Mutating a Minibinder Against a NUDIX Hydrolase

The target was a NUDIX hydrolase from Actinomycetota.

Target sequence: MDIGDHRTLSTEQVFDGKIVRVFIDDVRLPDGREARWERVIHPGAVGMVPLLSDQTIVLVRQYRHATGKVLLEIPAGKLEEGEPPEVCARRELAEEVGYRAGEMVKLAEFYNSPGYSDEYFHLFLARELEEGQAEAEPDEFFQVKAVHLEEAFDMISTGEVRDAKTVIGITLTKLLLAGEGSTYGADVAG

Starting binder sequence: SREEEIERLEEEVREEKIEEFKEKYPNGDEITEVNVYVYEHEDGSLNFYVLIEATKGAVAFRKRV

The predicted pose of the binder on its target:
Amino acid sequence: MDIGDHRTLSTEQVFDGKIVRVFIDDVRLPDGREARWERVIHPGAVGMVPLLSDQTIVLVRQYRHATGKVLLEIPAGKLEEGEPPEVCARRELAEEVGYRAGEMVKLAEFYNSPGYSDEYFHLFLARELEEGQAEAEPDEFFQVKAVHLEEAFDMISTGEVRDAKTVIGITLTKLLLAGEGSTYGADVAG
Amino acid sequence: SREEEIERLEEEVREEKIEEFKEKYPNGDEITEVNVYVYEHEDGSLNFYVLIEATKGAVAFRKRV
């Protein structure tokens, strides 16, 4: 049995929103049975770990309505049509936290929740930061915090950091700075 | 032509964002490269993304036309 042997029999769009579209698909499974699956289509996103020094990163506190909570996160934003991921990352970094970077390093790319969504995330480390003027939109409410990297890492264990891209970003940054990590390679399938 | 109109708008947006960059980062920074990316929507509206590279770092701007 080829575990990848699935066939879409029909597709119905049931929601077309500002950010996501939602479909219900009828799918033939590899064993010949049929399933009815939900599928969420997302434009993709970028996230940036702003490194103020080898010991300090910038995080933001941001209300996430889907959770009903204020979360501690790296700066992030959605891709717009035609916008290259690194271009988006530099724009969002300046808008949300007021920095530009001398160096932008790709740390990873990944699917956030592939069980139901194609949301694809591009994660960057932003180094050699220069401060400018932040340009947060009037309806955006951020609290910007400089946090020691070791303390941010410990916050994963305590649950103070519980946002997936932020867990990954802190962890990969810590590994890279310790000489134990790698940057994103050209051979990784997207 | 539409292609000529888009090229003209691209140049206008390029110059606008170069001026905006100089206002936001006035302290002796030297622009080394400017790249403009354009996307045309089905309704004819345009998104421009301008990446300005300078000696102390790079920043990007968005303009919708």
């Amino acid at each position: 049995m080829d575990i990848g042997d699935h066939r879409t029999l029909s597709t119905e769009q049931v929601f077309d929103g500002k950010i996501v579209r939602v479909f219900i698909d009828d799918v033939r499974l590899p064993d010949g049975r049929e399933a009815r699956w939900e599928r969420v289509i997302h434009p993709g996103a970028v996230g940036m770990v702003p490194l103020l020094s080898d010991q300090t990163i910038v995080l933001v506190r941001q209300y996430r309505h889907a959770t009903g909570k204020v979360l501690l996160e790296i700066p992030a934003g959605k891709l717009e049509e035609g916008e290259p991921p690194e271009v988006c990352a530099r724009r969002e970094l300046a808008e949300e936290v007021g920095y530009r970077a001398g160096e932008m390093v790709k740390l990873a790319e990944f699917y956030n929740s592939p069980g139901y969504s194609d949301e694809y995330f591009h994660l960057f480390l932003a180094r050699e930061l220069e401060e400018g003027q932040a340009e947060a939109e009037p309806d955006e409410f951020f609290q910007v915090k400089a946090v020691h990297l070791e303390e941010a890492f410990d916050m994963i264990s305590t649950g103070e950091v519980r946002d997936a891209k932020t867990v990954i970003g802190i962890t990969l940054t810590k590994l890279l700075l310790a000489g134990e990590g790698s940057t994103y390679g050209a051979d990784v399938a997207g | 032509s539409r292609e000529e109109e888009i090229e003209r708008l691209e140049e206008e947006v390029r110059e606008e964002k170069i001026e905006e960059f100089k206002e936001k980062y006035p302290n002796g920074d030297e622009i080394t490269e400017v790249n403009v990316y354009v996307y045309e929507h089905e309704d004819g509206s345009l998104n421009f993304y301008v990446l300005i590279e300078a000696t102390k770092g790079a920043v990007a701007f968005r303009k919708r036309v």

All structures and binding effects described here were computed rather than measured.

Swapping in F21W, Y37V, Y39L and Y49R together was predicted to leave a far weaker binder. No reliable bound structure emerged. Originally, the binder's F21 grazed target R100, while its three strand tyrosines covered target E80 to P84 and V87, with Y49 supplying hydrogen bonds. Removing those rings may have dismantled this patch, although no single mutation could be blamed.

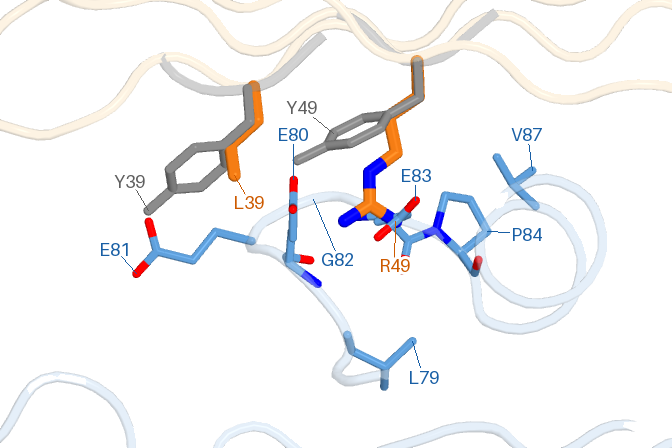
Y49R and Y39L, laid onto the earlier pose near target E80 to P84 and V87, with old side chains gray, new ones orange and target residues blue. Throughout, dashed lines are the polar contacts of just the one model drawn; the text follows the consensus of the predictions, so the two can differ.

Y39H made predicted binding stronger. On the binder's first strand, tyrosine had rested against target E81 and G82. Histidine still touched E81 and also hydrogen-bonded to it, suggesting that a compact polar ring suited this acidic loop. Elsewhere, binder K24 gained a backbone hydrogen bond with target Q133, while binder R62 lost its salt bridge to target E95. The mutation was kept.

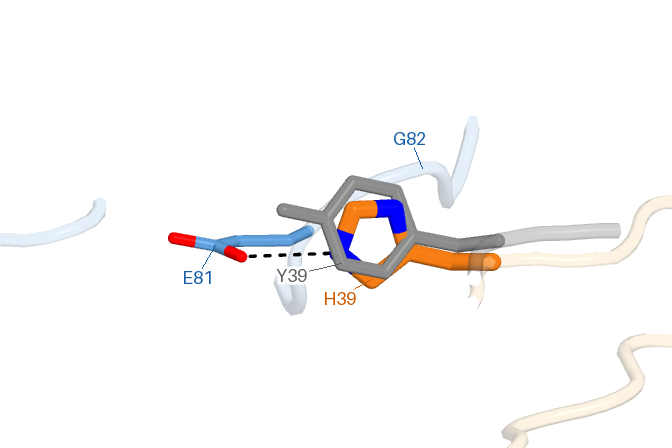
Y39H beside target E81 and G82.

The predicted effect of Y37M, H39L, K56R and R62M, judged against the best design so far, was a large reduction in binding. This mutant could not be placed convincingly on the target. It gave up the Y37 ring, the H39 hydrogen bond and the R62 salt bridge to target E80, whereas K56 had made little contact. Hydrophobic replacements probably served the target's glutamates poorly.

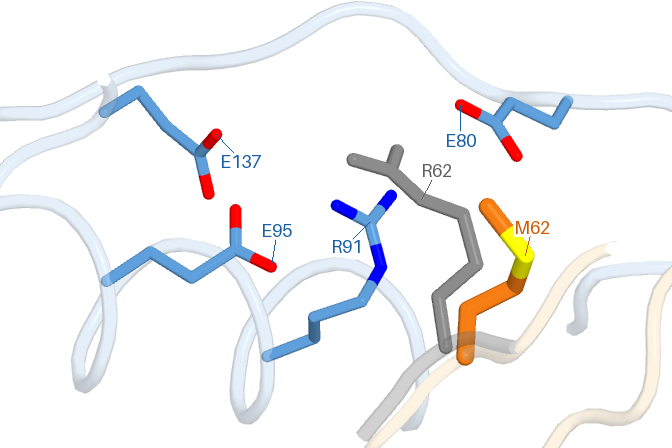
R62M, laid onto the earlier pose near target E80, R91 and E95.

Introducing A58Y left a much weaker binder in the prediction. Again, no trustworthy complex was found. On the binder's third strand, alanine had nestled against target R90, its backbone hydrogen-bonding to R90 and to the backbone of target A101. So close an approach probably left no room for tyrosine.

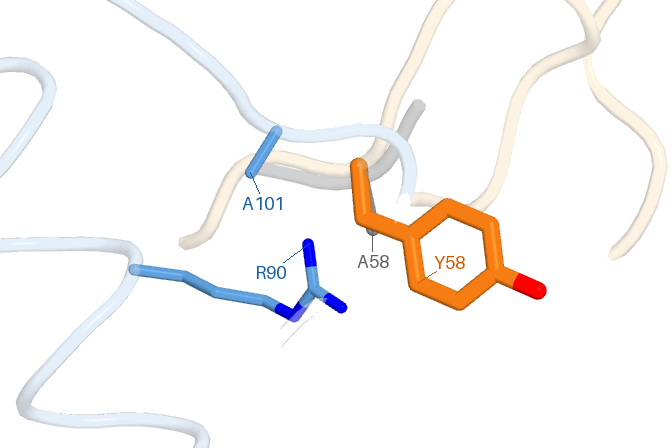
A58Y with target R90 and A101.

Together, R8E, Y49W, A58S and K63F made computed binding weaker. Binder positions 8 and 63 had no lasting target contact before or after. On the second strand, W49 kept the hydrogen bond to target E80, added one to E83 and reached V87. Binder S58 retained the bond to target A101 but lost that to R90, a possible cost that this mutant did not isolate.

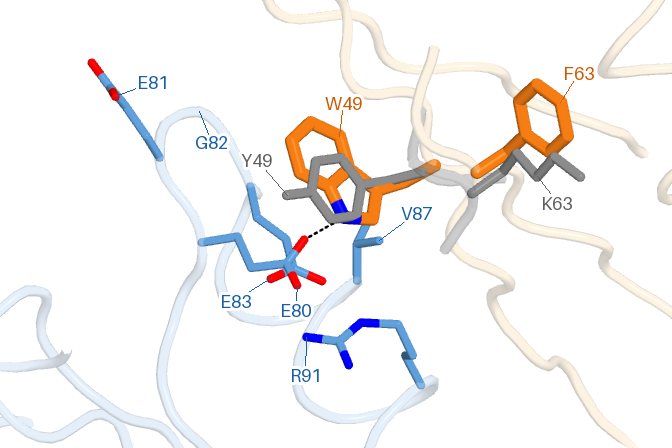
Y49W and K63F, with target E80 to E83, V87 and R91.

The modelled effect of Y25W and D29E on binding was an improvement. In the binder loop after the helix, tyrosine had lain against target R100 and G132. Tryptophan kept these contacts, reached E131 and hydrogen-bonded to the backbone of target E130. Binder E29 preserved the salt bridge that aspartate had made with target R100. The larger ring offered a plausible explanation, but the mutations were tested only as a pair, and both were carried forward.

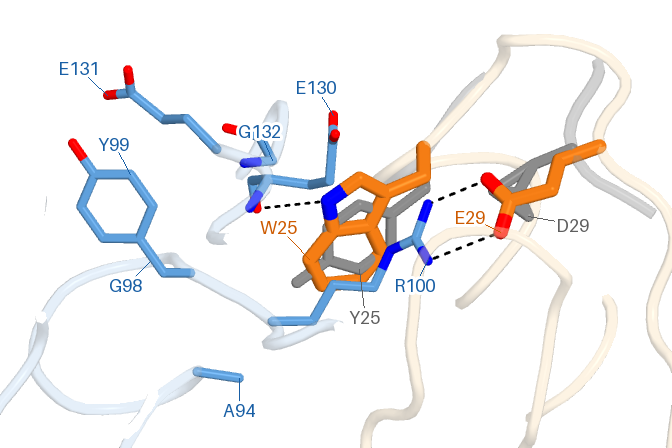
Y25W and D29E around target R100 and E130 to G132.

With G57Y swapped in, the binder was expected to be far weaker. Glycine, at the start of the third strand, had hydrogen-bonded through its backbone to target R100. Tyrosine touched target R100, A101 and E130, but that bond disappeared, as did the one from binder W25 to target E130. The added bulk apparently disturbed a close fit.

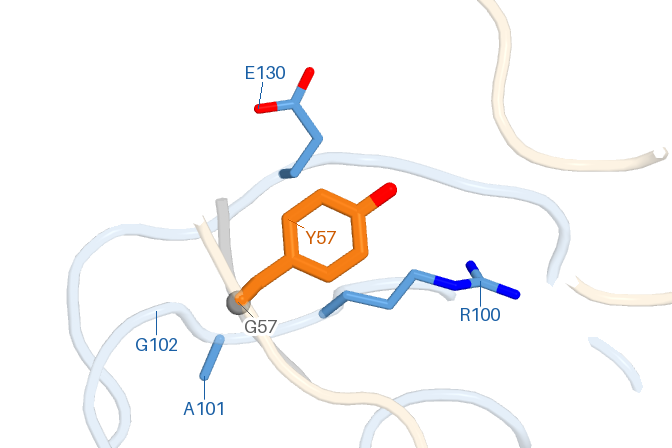
G57Y among target R100, A101, G102 and E130.

Combining H39Y and A58P made predicted binding much weaker. Binder Y39 regained contact with target G82 but gave up the hydrogen bond to E81, undoing the earlier gain. Binder P58 still bonded to target R90 but no longer paired with the A101 backbone. Either loss could have contributed.

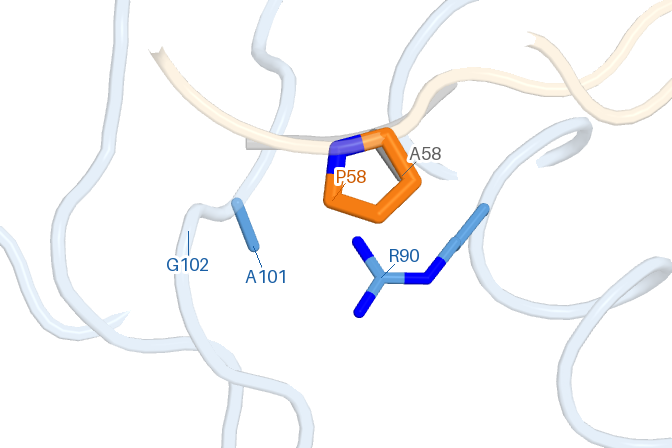
A58P near target R90, A101 and G102.

Against the best design so far, the computed effect of V59A was roughly neutral. Valine on the binder's third strand had leaned on target R100, whereas alanine only brushed R90 and R100. That packing therefore seemed dispensable. The mutation was not adopted at this point.

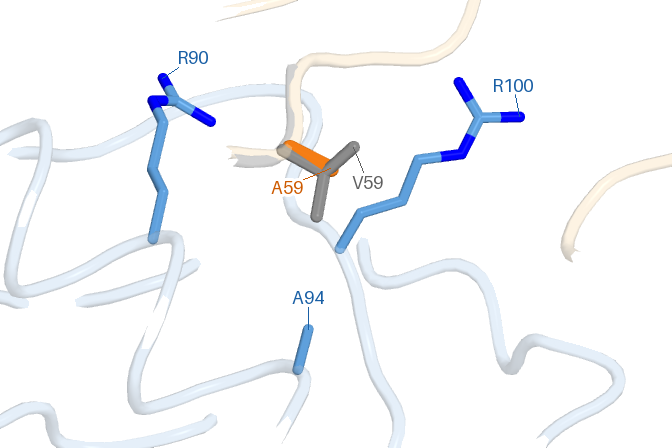
V59A near target R90, A94 and R100.

Substituting A58P alone was predicted to give a far weaker binder. The contacts with target R90 survived, but the backbone bond to A101 vanished, along with the bond from binder W25 to target E130. Proline lacks an amide hydrogen to donate, which probably explained the broken pairing with the target's strand.

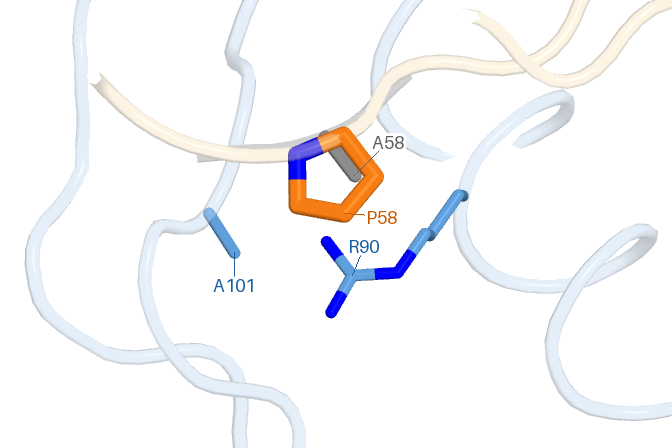
A58P facing target R90 and A101.

V38I made essentially no difference to modelled binding. Neither valine nor isoleucine at this position on the binder's first strand engaged the target steadily, and both suit a strand. Valine was retained.

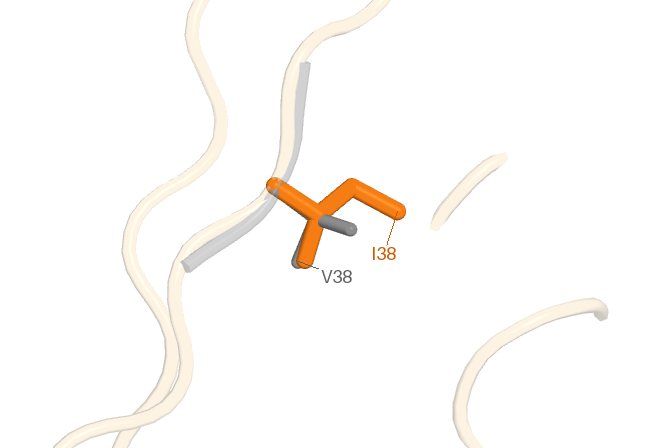
V38I, with no target residue close enough to be drawn.

The expected effect of W25V, Y37I, K56Y and V59Q on binding was a large reduction. Binder V25 scarcely reached target R100 and lost tryptophan's hold on E130 to G132. Binder I37 kept target P84 but lost V87, and Y56 only skimmed target E130, which lysine had lain against. Binder Q59 added contact with target A94, evidently too little to compensate. The missing rings at 25 and 37 were likely, though unproven, causes.

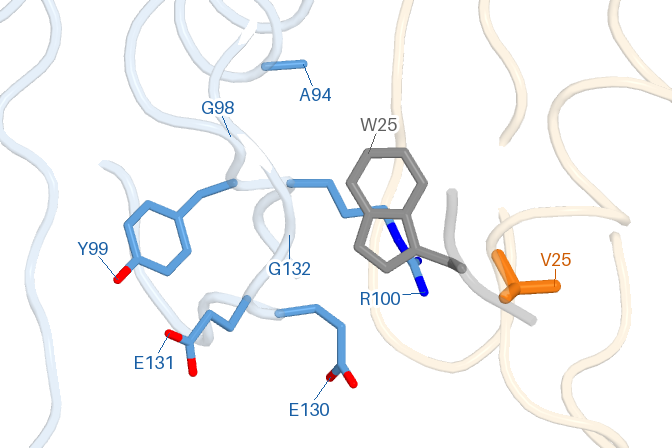
W25V near target R100 and E130 to G132.

Swapping in E23V, Y37F, Y49W and A58P left the binder weaker in the model. Binder V23, like glutamate, only grazed target Q133, and F37 preserved the packing against target P84 and V87. Binder W49 traded a hydrogen bond to target E80 for one to E83, while P58 lost its backbone bonds to target R90 and A101. The decline was milder than with A58P alone, so the other mutations may have partly offset it.

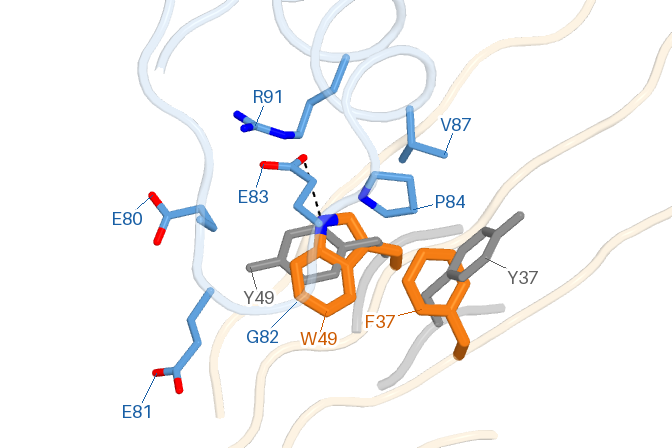
Y49W and Y37F beside target E80 to P84, V87 and R91.

N35K, E53T, T55P and V59A together made predicted binding stronger. Binder positions 35 and 53, on strands, and 55, in a loop, had no persistent target contact in either form. Alanine at 59 again loosened the contact with target R100, a change that had been neutral alone. The contacts did not explain the gain, although proline might have stiffened the loop leading into the third strand. All four mutations were kept.

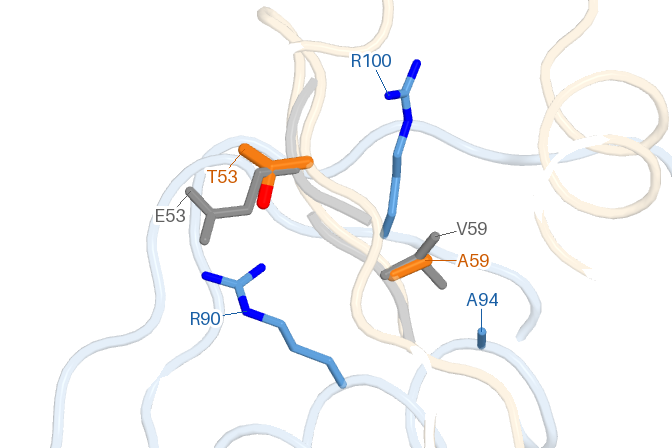
V59A and E53T, with target R90, A94 and R100.

Relative to the best design so far, the predicted effect of K24R, K56I, A60T and F61M was a steep drop in binding. Binder R24 and T60 added hydrogen bonds to the backbones of target A94 and V87, respectively. Binder I56 settled against target E130, and M61 lost phenylalanine's faint contact with target R91. However, binder G57 lost its backbone bond to target R100, suggesting that the third strand had shifted at a cost the new bonds could not repay.

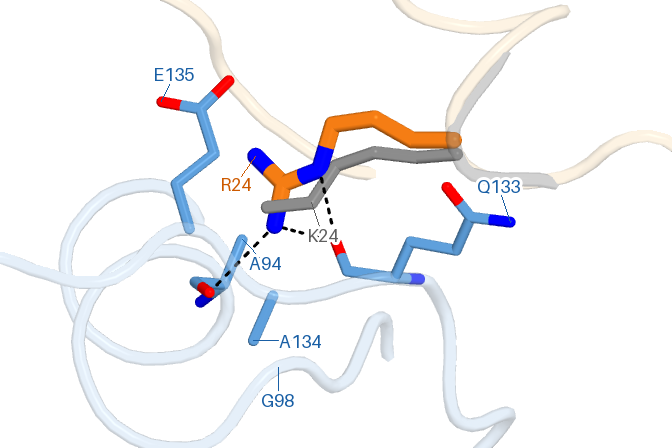
K24R near target A94, G98 and Q133 to E135.

The best design overall carried Y25W, D29E, N35K, Y39H, E53T, T55P and V59A. It was predicted to bind far better than the starting binder, with a confidently modelled interface.

Final binder sequence: SREEEIERLEEEVREEKIEEFKEKWPNGEEITEVKVYVHEHEDGSLNFYVLITAPKGAAAFRKRV

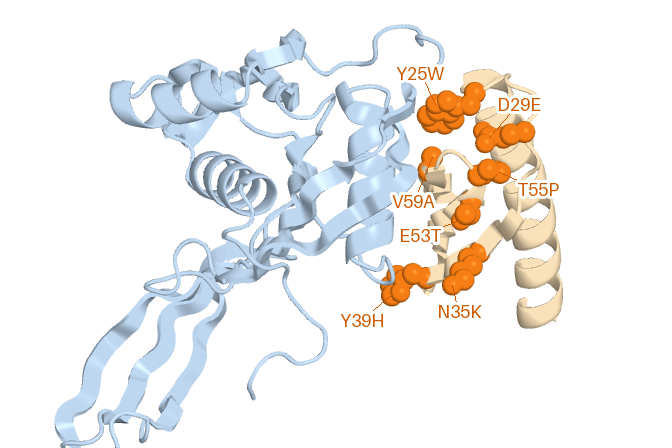
The final complex, with the target pale blue, the binder pale orange and the side chains that differ from the start shown as orange spheres.

For this target, the predictions favored a closely fitted binder strand, with G57 and A58 hydrogen-bonding through their backbones to target R90, R100 and A101, and a small A60 against target V87, R90 and R91. Around target R100, they favored a large aromatic residue at binder position 25, reaching toward target E130 and G132, and an acidic partner at 29. The target's acidic loop was best served by binder H39 at E81 and by Y49, R62 and R64 at E80, with an aromatic ring at binder position 37 covering target P84 and V87. Binder positions 38 and 59 tolerated modest changes. The predictions argued against bulk at 57 or 58, proline at 58, and stripping several aromatic or polar contacts at once, and new contacts seldom made up for a lost backbone hydrogen bond.